# Reading a Mixed Surface: A Minibinder against a Bacterial Cyclotransferase

The target was a glutathione-specific gamma-glutamylcyclotransferase from Paraburkholderia, or possibly one domain of it. The site posed a problem of mixed chemistry. One helix offered nonpolar L63, M66 and V67 beside acidic E58, E59 and E60. A second helix set Y126, L130, A133 and L134 among charged E125, K129 and E136. Between and around them lay loops carrying G69, S70 and Y71, and basic residues such as R27 and R97. A binder had to cover the greasy surface without stranding polar groups or placing charge badly.

The target's sequence: MVEFEKRQVATLHGWHRSFCLRMVAGRASLNNPGRMLALQRGSHTQGVVLKLPEATLEEELGLREMVLGSYQPTWAPVTLDDGTETHAIAFVADESREKFEADSCVETVAPLISAASGKFGSNTEYLLKLHEALSECSVEDRYIAELANAVYRLSRVATCDVTGTSE

The binder was a minibinder of 70 residues, and its starting sequence was: MKKLEIIFKNGDGNIQSLKSGENQPYKLLYVELTKDKLIIKVQTKKGHIIEMIIDEFQLSMIDIESIKIE

Structure prediction before any mutation:
């Protein structure tokens, strides 16, 4: 019995989600750079673990590196939803790259995301779609939720001025 | 027998291509770009078929130059 794709929620130890990469195209621009998601060292995060056949693993990693570039495949400890402790390959940010931004606090990132847009849409849409996708998988990520709420509040301030115009 | 080719700049800024001809190192079997994802299917030199789905979050990392299907 061979299982190519098996989705399982797990906790990844030693890495957390962060909007630590600068985005200057797609859903941002050079004039108004945005941010995009990567795994950054520290803490932990919930995610989905896929089981891959050992026979194709090396070929799968090679194709992924060709297409996405030098995200670093790194073995990291995970705790599965049944309590099993094992290891999985995580693709993590390369902090030596020019696009890496050291400050990814919600207060820093939310205004950048709320102001950025490009040819494929807004940086806000990127974040909100990510937040929705995590919720649909029953994955909890407090940083993403806080960031989504902060960006949402900034958008509501921009749209609430209509009620205060006259009297 | 369709001729397939995709040319793109990957996440490191390197120009890459996949095509339906010889394996180098992957033989392109299928390519589809929608609004929010890119689907690539290849055959490896060992004969394995691999499908990679680049979702809308990963598409921000690459820059697609051209997709040719004949």
């Amino acid at each position: 019995m061979v299982e190519f794709e098996k989705r399982q929620v797990a906790t990844l130890h030693g890495w957390h989600r962060s909007f630590c990469l600068r985005m200057v195209a797609g859903r941002a621009s050079l004039n108004n750079p945005g941010r995009m998601l990567a795994l950054q060292r520290g803490s932990h995060t919930q995610g989905v673990v896929l089981k891959l056949p050992e026979a194709t693993l090396e070929e799968e990693l090679g194709l992924r590196e060709m297409v996405l570039g030098s995200y670093q495949p790194t073995w990291a400890p995970v705790t599965l939803d049944d309590g099993t402790e094992t290891h999985a390959i995580a693709f993590v940010a390369d902090e030596s790259r020019e696009k890496f931004e050291a400050d990814s606090c919600v207060e820093t990132v939310a205004p950048l995301i709320s102001a950025a847009s490009g040819k494929f849409g807004s940086n806000t849409e990127y974040l909100l779609k990510l937040h929705e996708a995590l919720s649909e998988c029953s994955v909890e990520d407090r940083y993403i939720a806080e960031l989504a709420n902060a960006v949402y509040r900034l958008s509501r301030v921009a749209t609430c001025d209509v009620t205060g115009t006259s009297e | 027998m369709k001729k397939l080719e995709i040319i793109f700049k990957n996440g490191d800024g390197n120009i890459q291509s996949l095509k339906s001809g010889e394996n180098q190192p992957y033989k392109l079997l299928y390519v589809e770009l929608t609004k929010d994802k890119l689907i690539i299917k290849v055959q490896t030199k060992k004969g394995h078929i691999i499908e990679m789905i680049i979702d809308e979050f990963q598409l921000s990392m690459i820059d697609i130059e051209s997709i040719k299907i004949e």

Nothing here was measured in a laboratory: the structures were computed, and each effect was called from a structure prediction model's interface score. Each trial was compared with the parent, meaning the best design up to that point.

## Trial 1: D12H

Variant D12H, scored against the target: no predicted change in affinity. The parent stayed as it was. D12, in a binder loop, had formed a salt bridge with the target's R97, hydrogen-bonded to S70 and to its backbone, and packed against G69 and S70. H12 instead hydrogen-bonded to the target's E65 and R97 and to the backbone of G69, while packing on G69 and R97. One polar network probably stood in for the other.

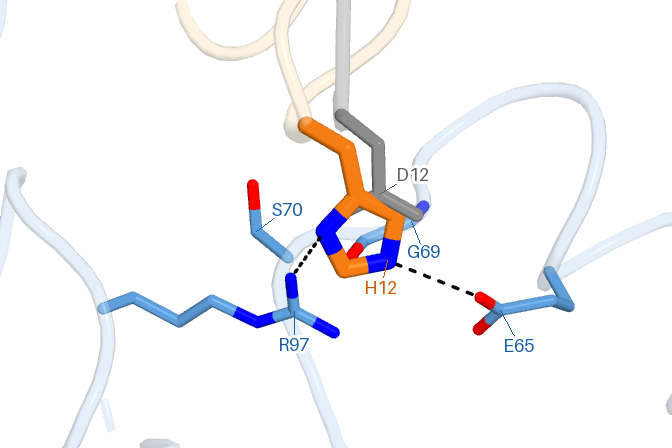
D12H beside the target's E65, G69, S70 and R97, with the old side chain in gray, the new one in orange and the target's residues in blue. Throughout, dashed lines are the polar contacts of just the one model drawn; the text counts only contacts that most of the models share.

## Trial 2: Y26I

Here is the call for Y26I: predicted binding was far down, and the parent was retained. Y26 sat in a binder loop over the first helix, where its side chain hydrogen-bonded to the backbone of E59 and L63 and its ring packed on G62, L63 and M66. With I26 the model found no placement it could trust, so there were no new contacts to read. Isoleucine is nonpolar but cannot make a side-chain hydrogen bond, which may be why it was a poor substitute.

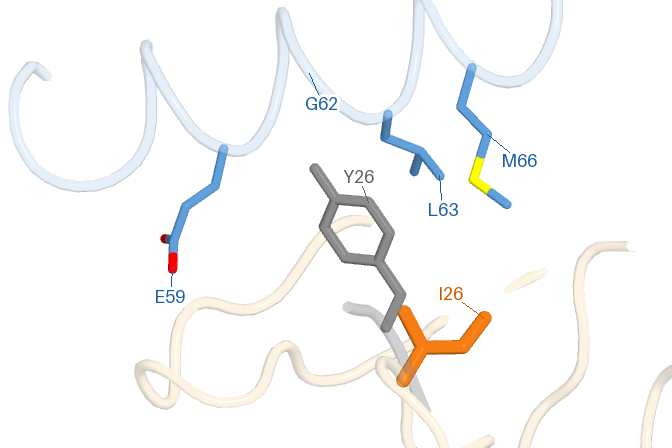
Y26I laid onto the earlier design's pose, near the target's E59, G62, L63 and M66.

## Trial 3: D12G

Note re D12G: predicted to leave affinity for the target as it was. The parent did not change. Glycine removed the side chain that had bridged to R97 and bonded to S70, leaving only slight contact with L68, G69, S70 and R97. Elsewhere, the binder's N10 and I62 both came to pack on L68. These new contacts may have offset the missing polar ones.

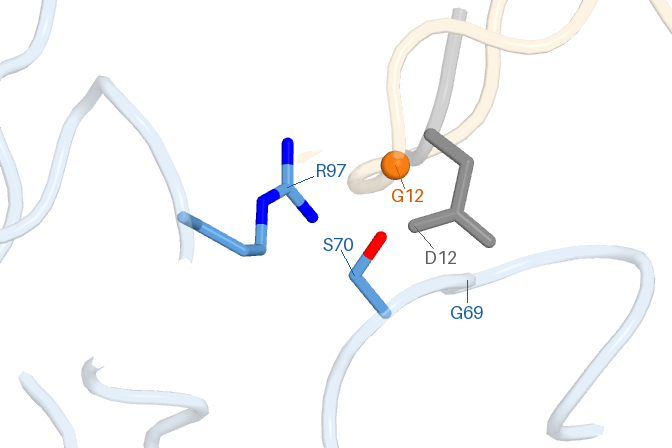
D12G at the loop facing the target's G69, S70 and R97.

## Trial 4: M61E

Variant M61E, scored against the target: a predicted gain in affinity. It became the new parent. M61, in a loop near the binder's C-terminal end, had packed on M36, L68 and Y71. E61 kept the packing on M36 and hydrogen-bonded to Y71, but gave up L68. The binder's E56 also lost its salt bridge with R27. The new polar bond to Y71 perhaps outweighed what was given up.

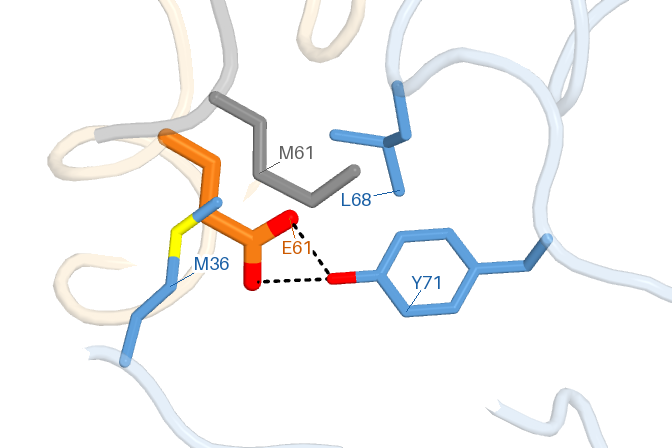
M61E among the target's M36, L68 and Y71.

## Trial 5: F57L

Here is the call for F57L: predicted binding was up, and L57 was carried forward in the new parent alongside E61. F57 had lain in a loop against the second helix, packing on Y126, K129, L130 and A133. L57 kept all of these except A133. Around it, F8 gained packing on M66, E56 on K129 and D63 on A25. The smaller side chain plausibly let the neighboring residues settle closer while still offering a nonpolar surface.

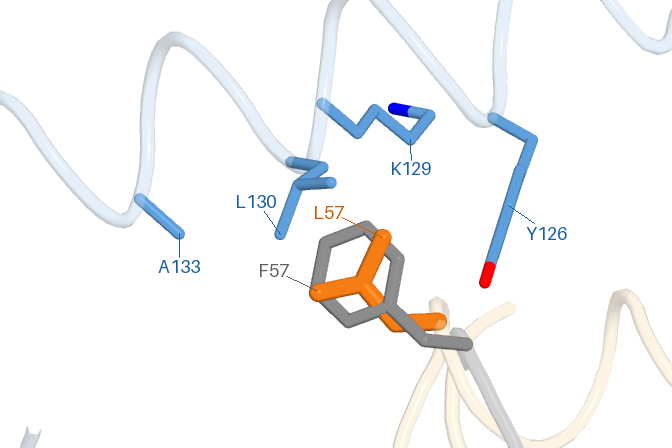
F57L against the target's Y126, K129, L130 and A133.

## Trial 6: S60D

Note re S60D: predicted to weaken affinity for the target. The parent was kept. S60 had hydrogen-bonded to R27 through both side chain and backbone, and had packed on R27 and Y126. D60 preserved the backbone bond and the packing, and added salt bridges with R27 and K129. Meanwhile F8 lost M66 and L59 lost F120. The local contacts looked favorable, so they do not explain the decline; the lost nonpolar packing elsewhere may have contributed.

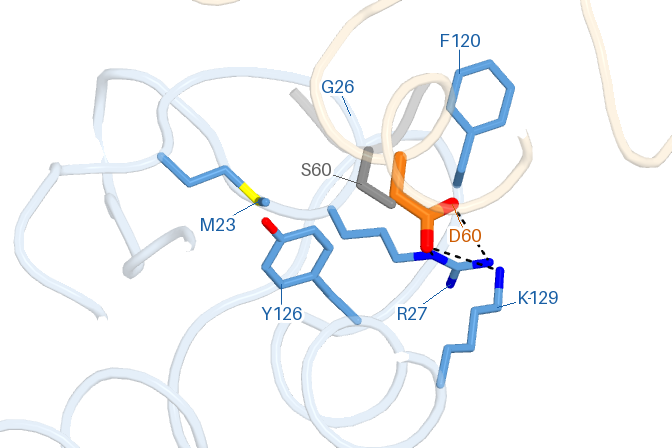
S60D near the target's R27, Y126 and K129, with M23, G26 and F120 also drawn.

## Trial 7: S60V + E61K

Variant S60V + E61K, scored against the target: a large predicted loss in affinity. Neither change was carried forward. V60 dropped the hydrogen bonds to R27 and packed on M23, R27, M36 and Y126. K61 left M36 for L68 and Y71, but its positive charge came close to that of R64. Farther away, D12 lost a salt bridge with K99, F8 lost M66 and I50 lost T56. Like charges at R64 may have hurt, but the two changes came together and the blame cannot be divided.

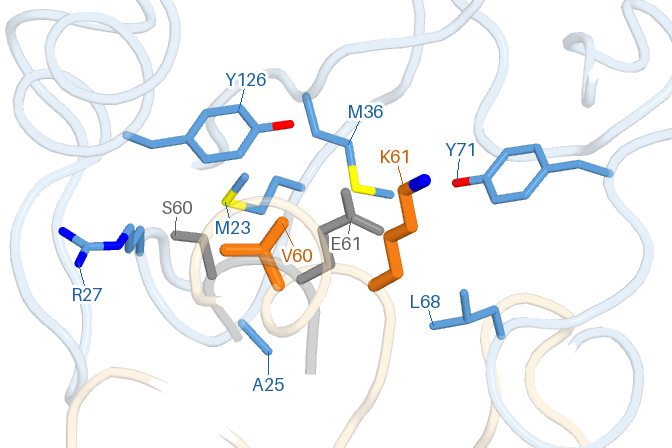
S60V + E61K around the target's M23, A25, R27, M36, L68, Y71 and Y126.

## Trial 8: Y26Q + E65A

Here is the call for Y26Q + E65A: predicted binding was far down. The parent remained in place. Q26 only grazed E59, L63 and M66, where Y26 had hydrogen-bonded to backbone and packed firmly. The binder's E65, on its last strand, had made slight contact with K119; A65 made none that lasted. D12 also lost its bonds to S70 and K99. Glutamine is polar but lacks an aromatic ring, a possible reason for the weak contact at 26, though this pair did not isolate either change.

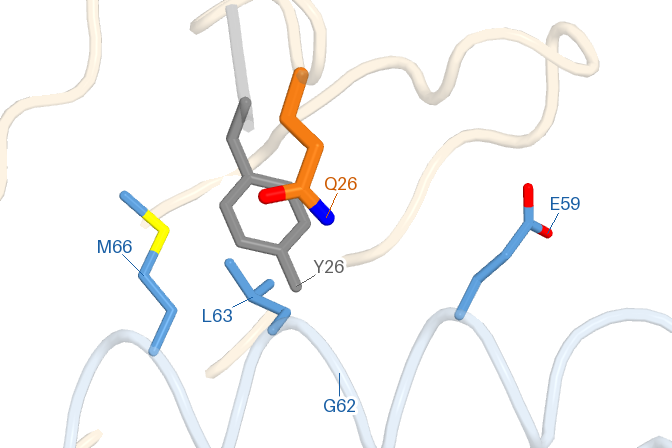
Y26Q, from the paired variant, beside the target's E59, G62, L63 and M66.

## Trial 9: N10I

Note re N10I: predicted to leave affinity for the target as it was. The parent was unchanged. N10, on the binder's first strand, had hydrogen-bonded to the backbone of M66 and packed on V67. I10 packed on G69 instead, and its backbone bonded to R97. L18 and V42 gained packing on L63, while D12 came near the like charge of E98 and F8 lost M66. Added nonpolar contact and lost polar contact may have balanced out.

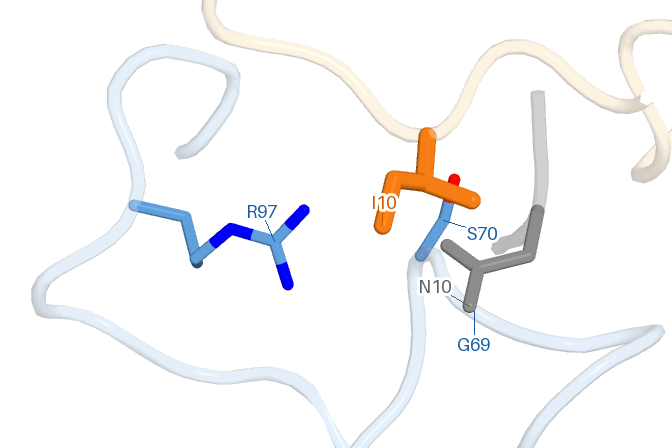
N10I near the target's G69, S70 and R97, with the old binder laid onto the new pose.

## Trial 10: N10I + E61K

Variant N10I + E61K, scored against the target: a predicted gain in affinity. Both changes entered the new parent. I10 again packed on G69, its backbone now bonded to S70. K61 exchanged E61's packing on M36 for packing on L37 and Y71, with a backbone hydrogen bond to Y71. The whole binder shifted, and K9 gained V24. Since N10I alone had been flat on the same parent, K61 probably supplied the gain, at least in the company of I10.

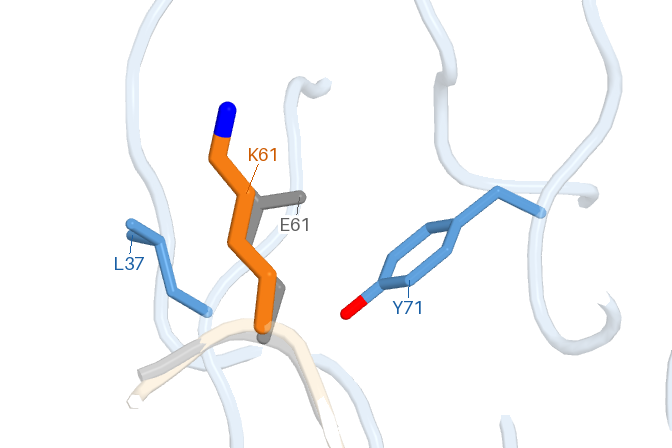
E61K, from the paired variant, beside the target's L37 and Y71, with the old binder laid onto the new pose.

## Trial 11: E56Q + L59N

Here is the call for E56Q + L59N: predicted binding was far down, and the parent was left intact. E56 had sat close to the target's E136, a like charge, and L59 had packed on Y126; both were loop residues. The model could not place either replacement reliably. N59 put a polar group where a nonpolar one had packed, which is a plausible fault, but the two changes were never separated.

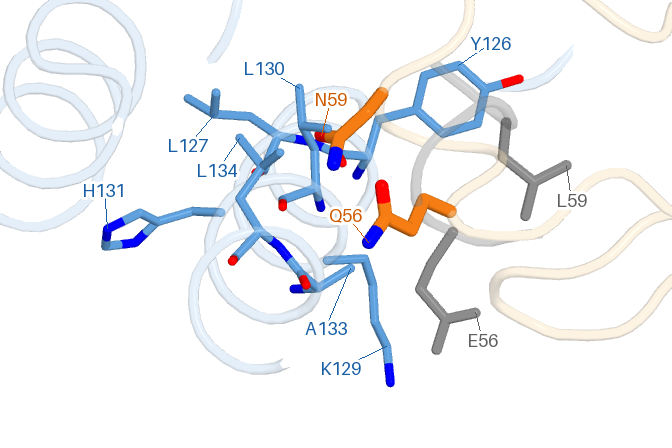
E56Q + L59N laid onto the earlier design's pose, near the target's Y126, L127, K129, L130, H131, A133 and L134.

## Trial 12: S66E

Note re S66E: predicted to weaken affinity for the target greatly. The parent held. S66, on the binder's last strand, had made only slight contact with K119 and F120, and E66 made no lasting contact at all. At a distance, D12 no longer packed on E98, nor S60 on F19. These modest differences do not account for so large a fall.

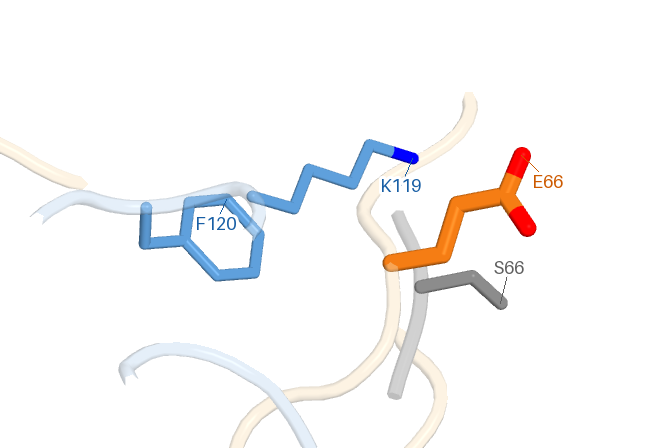
S66E at the edge of the interface near the target's K119 and F120.

## Trial 13: Y26N

Variant Y26N, scored against the target: a large predicted loss in affinity. The parent was again retained. Y26 still hydrogen-bonded to the backbone of E59 and L63, and now packed on E59 as well as G62, L63 and M66. No dependable placement emerged for N26. Asparagine is polar but small and without a ring, so it probably could not replace the tyrosine's packing.

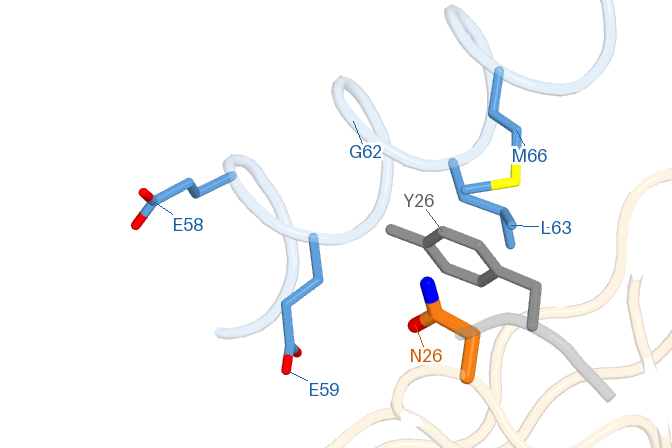
Y26N facing the target's E58, E59, G62, L63 and M66.

## Trial 14: L33W

Here is the call for L33W: predicted binding was far down. The parent was not replaced. L33, on the binder's third strand, had packed on F120, and W33 did too. But the binder shifted as a whole: K9 lost V24, D12 lost E98 and V42 lost L63, while M52 gained L68 and E56 gained a salt bridge with K129. Tryptophan's bulk may have forced the shift, even though the local contact survived.

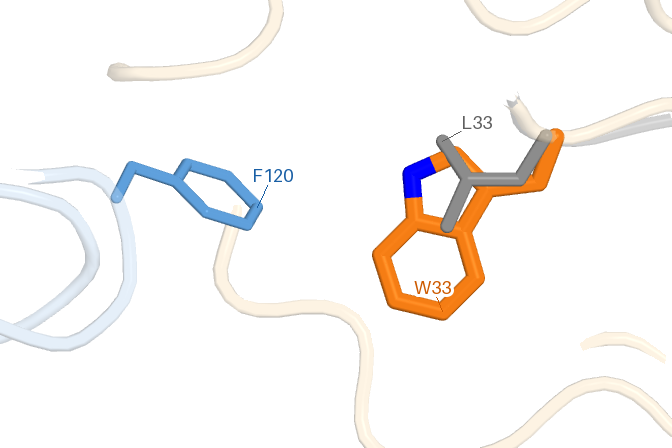
L33W against the target's F120, with the old binder laid onto the new pose.

## Trial 15: S17W

Note re S17W: predicted to weaken affinity for the target greatly. The parent continued unchanged. S17, on the second strand, had lightly touched M66. With W17 the model gave no trustworthy arrangement, leaving no contacts to compare. A very large side chain in place of a very small one may simply have been hard to accommodate.

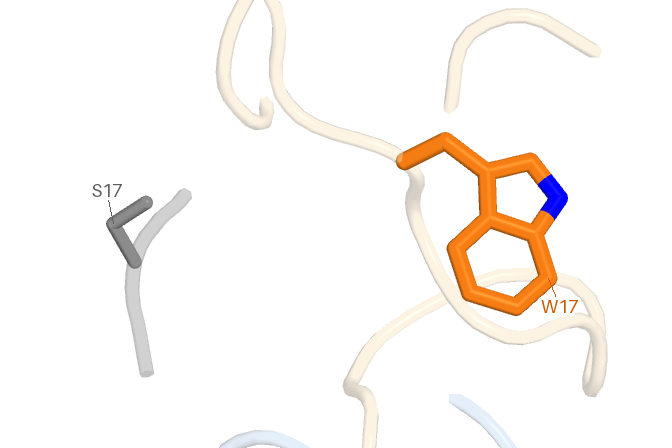
S17W laid onto the earlier design's pose, with no target residue close enough to be drawn.

## Trial 16: I50N

Variant I50N, scored against the target: a large predicted loss in affinity. The parent was kept. I50, on the fifth strand, had packed on E59 and E60. N50 had no reliably modelled position. Asparagine is less suited than isoleucine to nonpolar packing, a likely contributor to the loss.

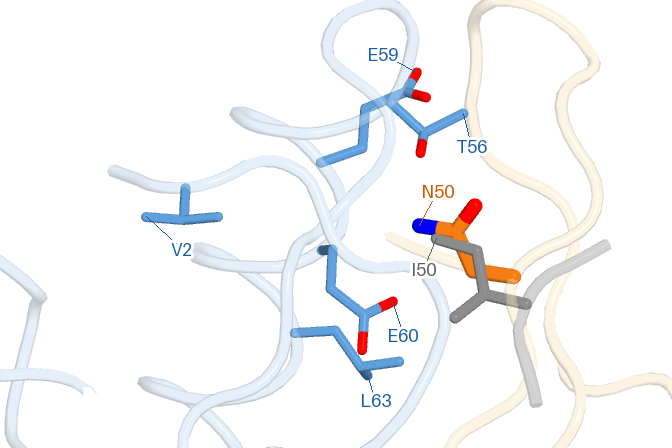
I50N near the target's T56, E59, E60 and L63, with V2 also drawn.

## Trial 17: I10D

Here is the call for I10D: predicted binding was far down, and I10 stayed in the parent. I10 had packed on G69, with its backbone bonded to S70. D10 made only faint contact with A25, M66 and V67, and the binder shifted. D12 gained a salt bridge with K99 and a hydrogen bond to S70, but K9 lost V24. Uncharged N10 had matched I10 in Trial 9, so the aspartate's negative charge, rather than polarity alone, was the likelier problem.

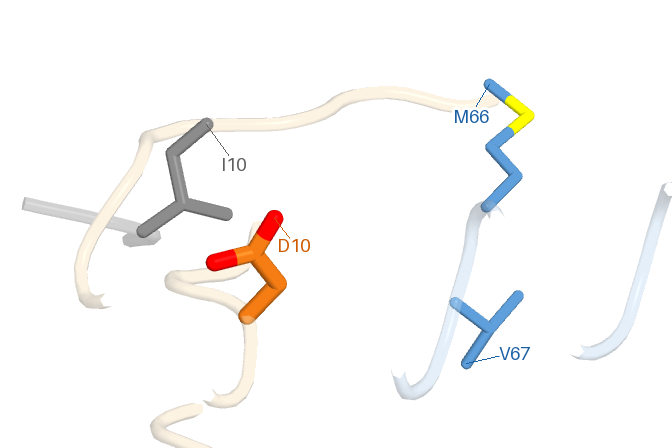
I10D beside the target's M66 and V67, with the old binder laid onto the new pose.

## Trial 18: L57D

Note re L57D: predicted to weaken affinity for the target greatly. The parent stood. L57 had by now packed on V48, A133 and L134, all nonpolar. D57 had no placement the model could support. A charged side chain was probably a poor match for that surface, where both phenylalanine and leucine had been accommodated.

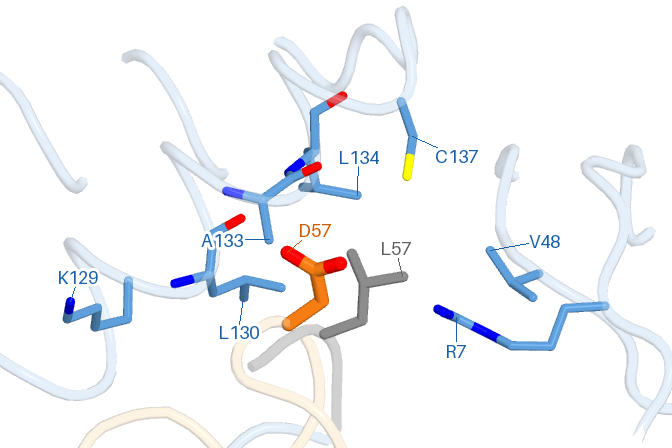
L57D laid onto the earlier design's pose, near the target's V48, A133 and L134, with R7, K129, L130 and C137 also drawn.

## The design that emerged

The best design was the one from Trial 10, carrying N10I, F57L and M61K, the last reached by way of glutamate. It was predicted to bind far better than the starting design, and its interface was modelled with confidence.

The final binder's sequence: MKKLEIIFKIGDGNIQSLKSGENQPYKLLYVELTKDKLIIKVQTKKGHIIEMIIDELQLSKIDIESIKIE

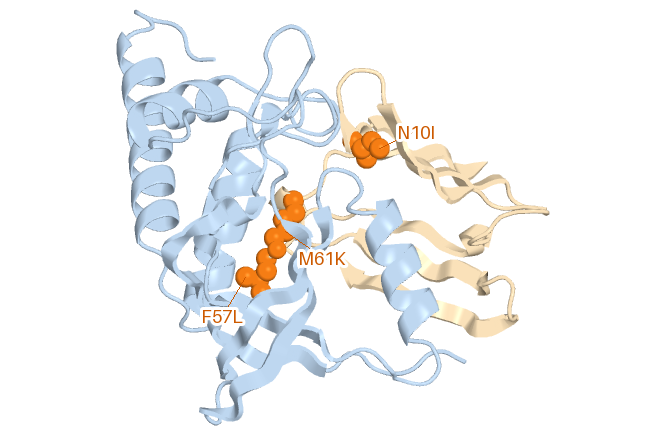
The whole final complex, with the target in pale blue, the binder in pale orange and the side chains that differ from the start as orange spheres.

## What this target wants from a binder

The predictions favor tyrosine at binder position 26, where one side chain both packs on G62, L63 and M66 and hydrogen-bonds to the backbone of E59 and L63. Isoleucine and asparagine each failed there alone, and glutamine failed alongside E65A. Position 50 favors isoleucine over asparagine against E59 and E60.

Against the second helix, position 57 wants a nonpolar side chain, with leucine preferred to phenylalanine and aspartate to be avoided. Position 10 accepted asparagine or isoleucine about equally, but not aspartate. Position 12 was forgiving in the starting design, where histidine and glycine both matched aspartate.

Position 61 depends on its surroundings. Glutamate improved on methionine, and lysine did well with I10 near L37 and Y71, yet lysine paired with V60 fared badly. Serine is the safer choice at position 60: aspartate was worse despite its salt bridges, and valine was tested only with K61.

Size and charge also call for care at the margins. The predictions favor leucine over tryptophan at 33, and serine over tryptophan at 17 and over glutamate at 66, though the contacts leave the last unexplained. E56 and L59 are best kept together until each is tested alone. The broad lesson is to match nonpolar surface with well-sized nonpolar groups, to keep Y26's double role, and not to assume that an added salt bridge will improve predicted binding.